Reading an antibody interface with the enamine deaminase RidA

The target is RidA from Actinomycetes: MSTQMPEGRISSGGPWEDRYGYARAVVAGPHVLVSGCTATVGGEVQHVGDAYQQTLTAFSIALDAVEKAGTTRADVVRTRLYVVNAGDFDAVGKAHGEIFGDVRPVCTSVQVAGLVDERMLVEVEVEAYRPVERGSDED

The starting binder is an antibody Fv: VH: QVQLVQSGAEVKKPGASVKVSCKAFGYILILYYMHWVRQAPGQGLEWVGWIDNRDGDTNYAQKFQGRVTMTRDTSISTAYMELSRLRSDDTAVYYCARSSIVYGDHDIWGQGTMVTVSS VL: DIQMTQSPSSVSASVGDRVTIACRASESVKNYLNWYQQRPGKAPQLLIYAANLLQSGVPSRFSGSGSGTDFTLTINSLQPEDFATYYCQQTYEIPFTFGGGTKLEIK

The site centres on a target helix, which offers nonpolar L56 and I61, small polar T57 and S60, and charged D64, E67 and K68. Target loops carrying S11 to G13 and V41 lie alongside. Binder residues are marked VH or VL, unmarked ones are the target's, and numbering is sequential along each chain. All structures and effects on binding here are computed predictions, not measurements.

1. VH L31 rests against S60 and I99, VH R54 hydrogen-bonds to T57, and VH V102 meets I61. What does VH L31I/R54L/V102R do? The variant is predicted to bind far worse, and it cannot be placed reliably on the target. A charge beside nonpolar I61 may be costly, but any of the three replacements could be responsible.

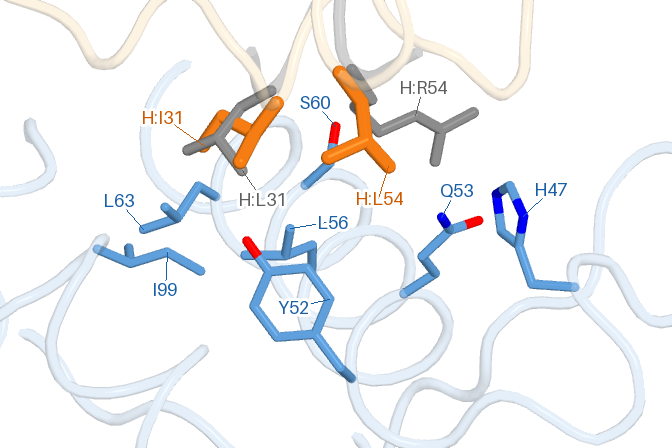
VH L31I/R54L near target L56, S60 and I99, with old side chains in gray, new ones in orange and target residues in blue. The close-ups each come from a single predicted structure, whose polar contacts are dashed; the text goes by what most predictions agree on, which may be fewer bonds.

2. The framework residue VL Y49 lies against K68. How does VL Y49E fare? Predicted affinity decreases. The glutamate forms a salt bridge with K68, while VL N31 loses its hydrogen bond to the G13 backbone. Charged groups must shed water to pair, so the bridge may be worth less than the tyrosine contact it replaces.

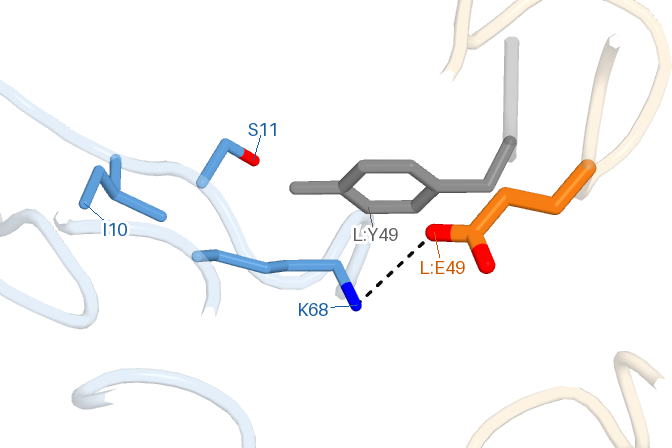
VL Y49E with target I10, S11 and K68.

3. Besides touching S60 and I99, VH L31 hydrogen-bonds to S60 through its backbone. What follows from VH L31H alone? It is a far poorer predicted binder, with no dependable bound arrangement. This spot in CDR-H1 probably suits a nonpolar leucine better than a polar ring.

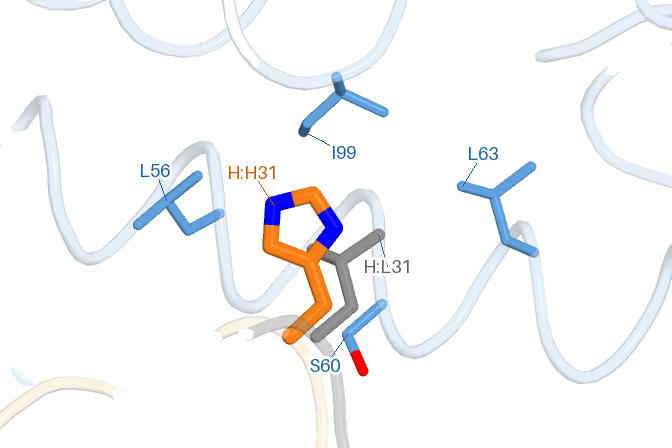
VH L31H overlaid on the earlier pose, with target L56, S60, L63 and I99.

4. In CDR-H2, VH R54 donates a hydrogen bond to T57. What happens with VH R54M? The modelled interaction gets stronger, making this the best design so far. Methionine settles against L56, and that hydrophobic contact plausibly outweighs losing both the T57 bond and the bond from VL N31 to G13.

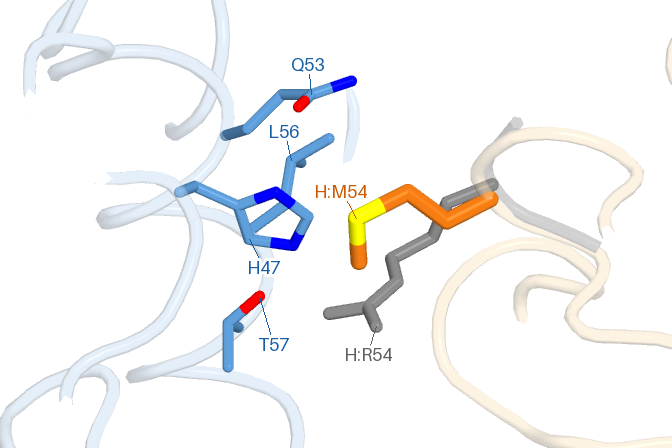
VH R54M among target H47, Q53, L56 and T57.

5. Now VH M54 touches L56, VH Y103 hydrogen-bonds to the backbone of S12 and G13, and VH D107 sits near the like-charged E67. Where does VH M54R/Y103F/D107N land? It comes out ahead in the prediction and becomes the best design so far. The restored arginine keeps the L56 contact and hydrogen-bonds to Q53 and T57. VH F103 lies against S12 without the hydroxyl's bonds, and VH N107 grazes D64 and K68. VL Q55 gains a hydrogen bond to K68, while VH Y32 loses one to E67. Relief of charge repulsion is a likely reason, though no variant isolates VH D107N.

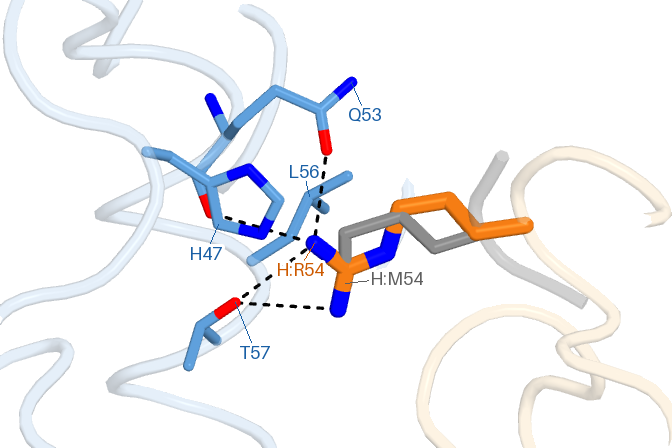
VH M54R among target H47, Q53, L56 and T57.

6. VH Y27 grazes R73, VL Y49 contacts K68, and VL L53 contacts S11. What comes of VH Y27W with VL Y49D/L53Y? Predicted affinity decreases sharply. The tryptophan still only grazes R73. VL D49 forms a salt bridge with K68, and VL Y53 leans on that same lysine, but the hydrogen bonds from VL Q55 to K68 and VH R54 to Q53 disappear. An acid again seems a poor substitute for VL Y49, although the other replacements may contribute.

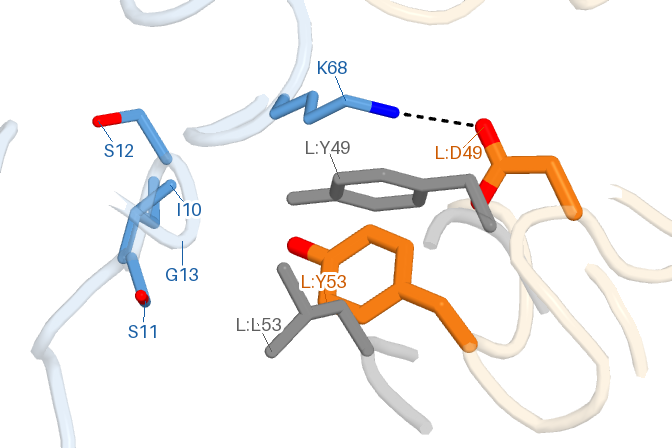
VL Y49D/L53Y beside target I10 to G13 and K68.

7. In CDR-H3, VH S100 sits against D64. Does VH S100A make a difference? Predicted binding is about the same, and serine is kept. Alanine makes only faint contact with D64, which suggests that the serine hydroxyl contributes little.

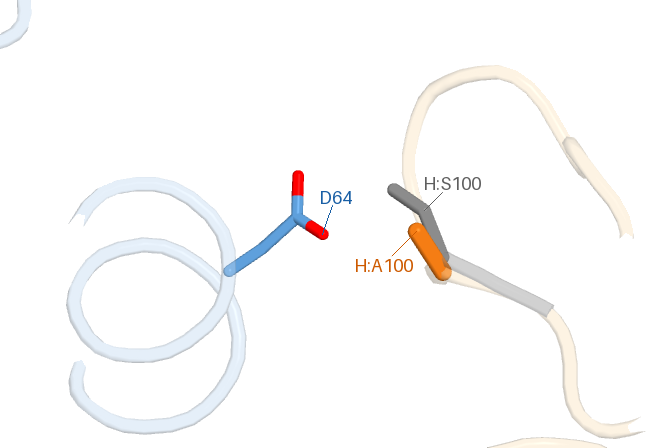
VH S100A next to target D64.

8. VH Y32 skims L63, D64 and E67, VH R54 bonds to Q53 and T57, and VH I101 nestles among V41, T57 and I61. How does VH Y32K/R54Q/I101A compare? It comes out far behind in the prediction. Lysine remains marginal, and glutamine keeps the polar partners while adding H47, but alanine scarcely reaches V41. The lost isoleucine packing is the likeliest cause, though it is not tested alone.

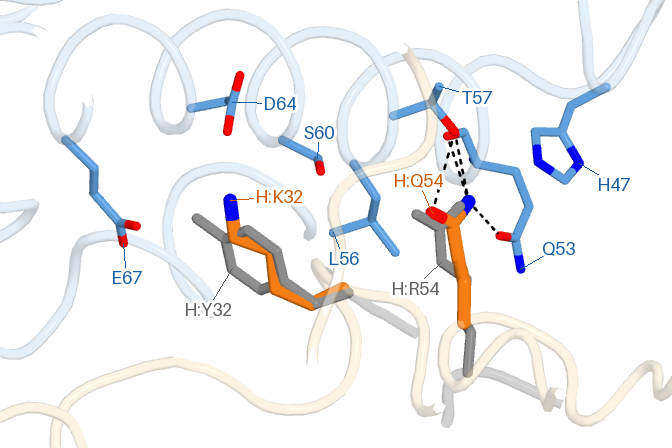
VH Y32K/R54Q with target H47, Q53, T57, D64 and E67.

9. VH I101 contacts V41, T57 and I61, VH N107 brushes D64 and K68, and VL Y49 lies on K68. What about VH I101T/N107P with VL Y49F? The modelled interaction gets much weaker. Threonine retains V41 and I61 but loses T57, proline brushes K68, and phenylalanine keeps the lysine contact. Neighbouring VH V102 also leaves I61. A polar group in a nonpolar patch, or a loop reshaped by proline, could explain this.

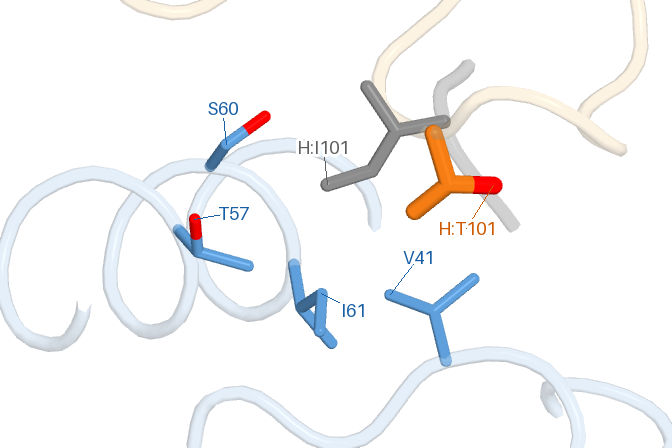
VH I101T with target V41, T57, S60 and I61.

10. VH G26 and VH Y27 lightly touch R73, while VH S100 meets D64. What is the effect of VH G26D/Y27L/S100W? This is a much poorer predicted binder. Neither new CDR-H1 residue holds a contact. Tryptophan spreads over S60, I61 and D64 and hydrogen-bonds to D64, yet VH L31 loses L56, and VH R54 loses its bonds to T57 and the Q53 backbone. The bulky ring may gain its contacts by displacing others.

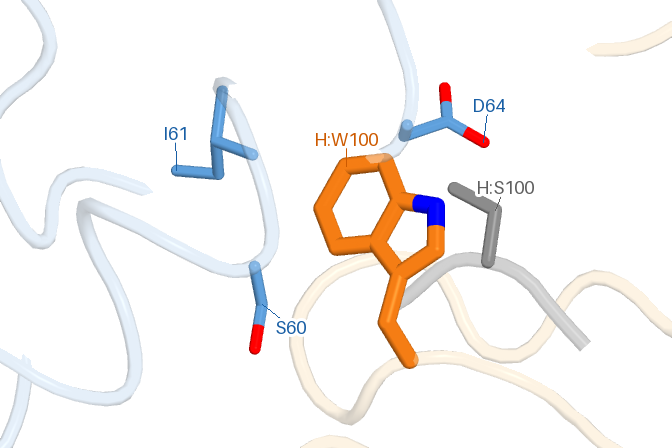
VH S100W with target S60, I61 and D64.

11. VH I30 skims L56 and E98, VH I101 spans V41, T57 and I61, and VL S56 touches K68. How does trimming them with VH I30V/I101V and VL S56G turn out? The variant is predicted to bind worse. VH V30 has no lasting contact, VH V101 keeps only I61, and VL G56 hardly meets K68. The shorter side chains probably leave the interface less well filled.

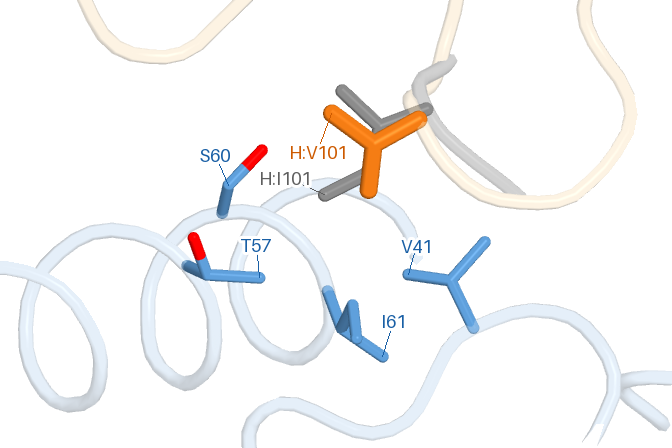
VH I101V with target V41, T57, S60 and I61.

12. VH V102 rests on I61. What does the ring of VH V102F bring? Predicted affinity decreases. Phenylalanine keeps I61 and also reaches S12 and V41, so the contacts do not explain the result. Touching more of the target need not mean fitting it better.

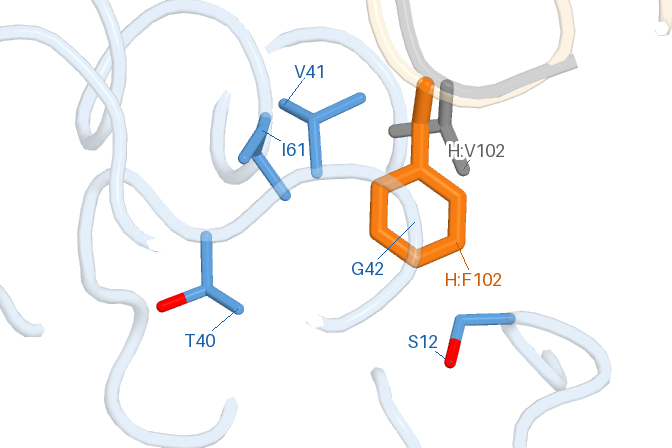
VH V102F near target S12, V41 and I61.

13. VH R98 forms a salt bridge with E67, VH V102 touches I61, and VH D105 pairs with K68 while close to D64. Where does VH R98S/V102L/D105R lead? It falls far behind in the prediction, with no trustworthy placement on the target. Removing the binder's half of both salt bridges is a plausible cause, though the leucine may matter too.

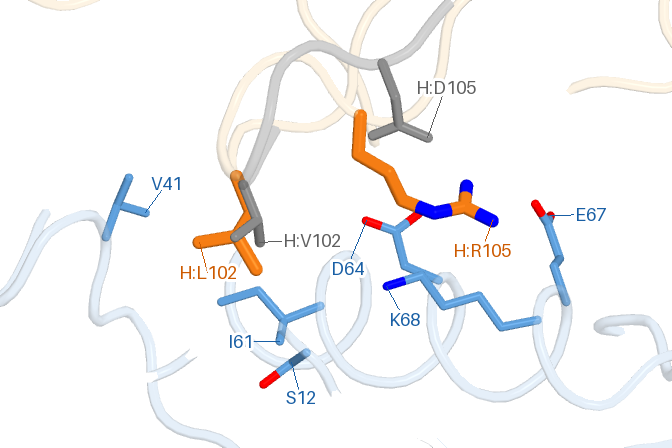
VH V102L/D105R near target I61, D64, E67 and K68.

14. VH I101 contacts V41, T57 and I61, VH V102 shares I61, and VL S56 meets K68. What happens with VH I101S/V102W and VL S56D? The variant is predicted to bind far worse, and its position on the target is uncertain. This fits a preference for isoleucine followed by compact valine in CDR-H3, but the three effects cannot be separated.

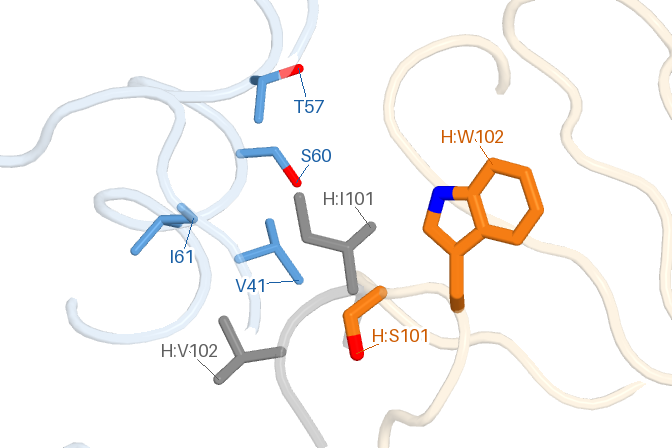
VH I101S/V102W overlaid on the earlier pose, with target V41, T57, S60 and I61.

15. VH L31 lies against L56, S60 and I99, VH Y32 skims L63, D64 and E67, and VL N52 has no regular partner. How does VH L31H/Y32N with VL N52Q fare? The modelled interaction gets far weaker, and no reliable complex emerges. The histidine may be enough to explain this, since it gives a similar result alone in variant 3.

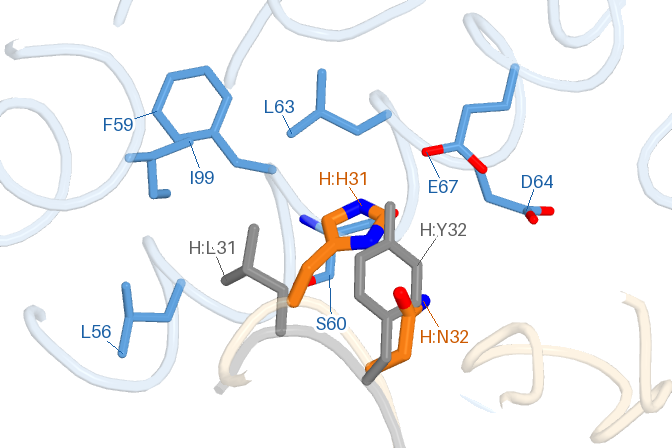
VH L31H/Y32N near target L56, S60, L63, E67 and I99.

The best design overall is variant 5: VH: QVQLVQSGAEVKKPGASVKVSCKAFGYILILYYMHWVRQAPGQGLEWVGWIDNRDGDTNYAQKFQGRVTMTRDTSISTAYMELSRLRSDDTAVYYCARSSIVFGDHNIWGQGTMVTVSS VL: DIQMTQSPSSVSASVGDRVTIACRASESVKNYLNWYQQRPGKAPQLLIYAANLLQSGVPSRFSGSGSGTDFTLTINSLQPEDFATYYCQQTYEIPFTFGGGTKLEIK

Because VH position 54 returns to arginine, this design differs from the start only by VH Y103F/D107N. Together, those replacements make it a far better predicted binder, with a confidently modelled interface.

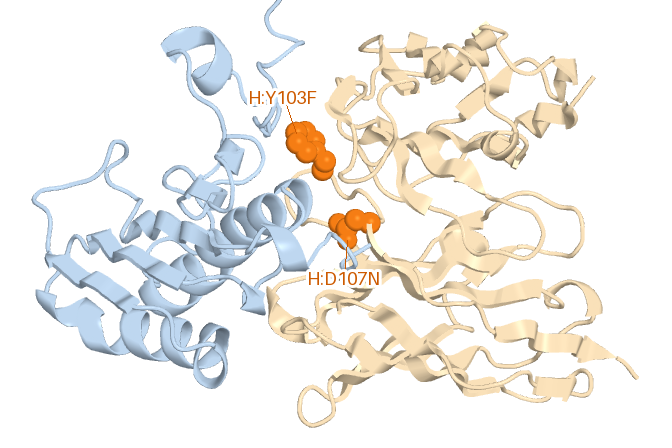
The whole final complex, with the target in pale blue, the binder in pale orange and VH Y103F/D107N as orange spheres.

For this target, the predictions favor closely fitted aliphatic side chains at the centre: VH L31 against L56, S60 and I99, VH I101 among V41, T57 and I61, and VH V102 on I61. At VH 54 they accept a long side chain that reaches L56, either methionine or an arginine that also bonds to Q53 and T57. At VH 100, small serine and alanine serve about equally.

Around that centre, they favor VH F103 against S12 together with neutral VH N107 near the target's acids. They also favor keeping the salt bridges from VH R98 to E67 and VH D105 to K68, with VL Y49 lying on that lysine. Single replacements argue against histidine at VH 31, phenylalanine at VH 102 and glutamate at VL 49. Combined ones argue, less directly, against shrinking VH I101 or placing a bulky ring at VH 100.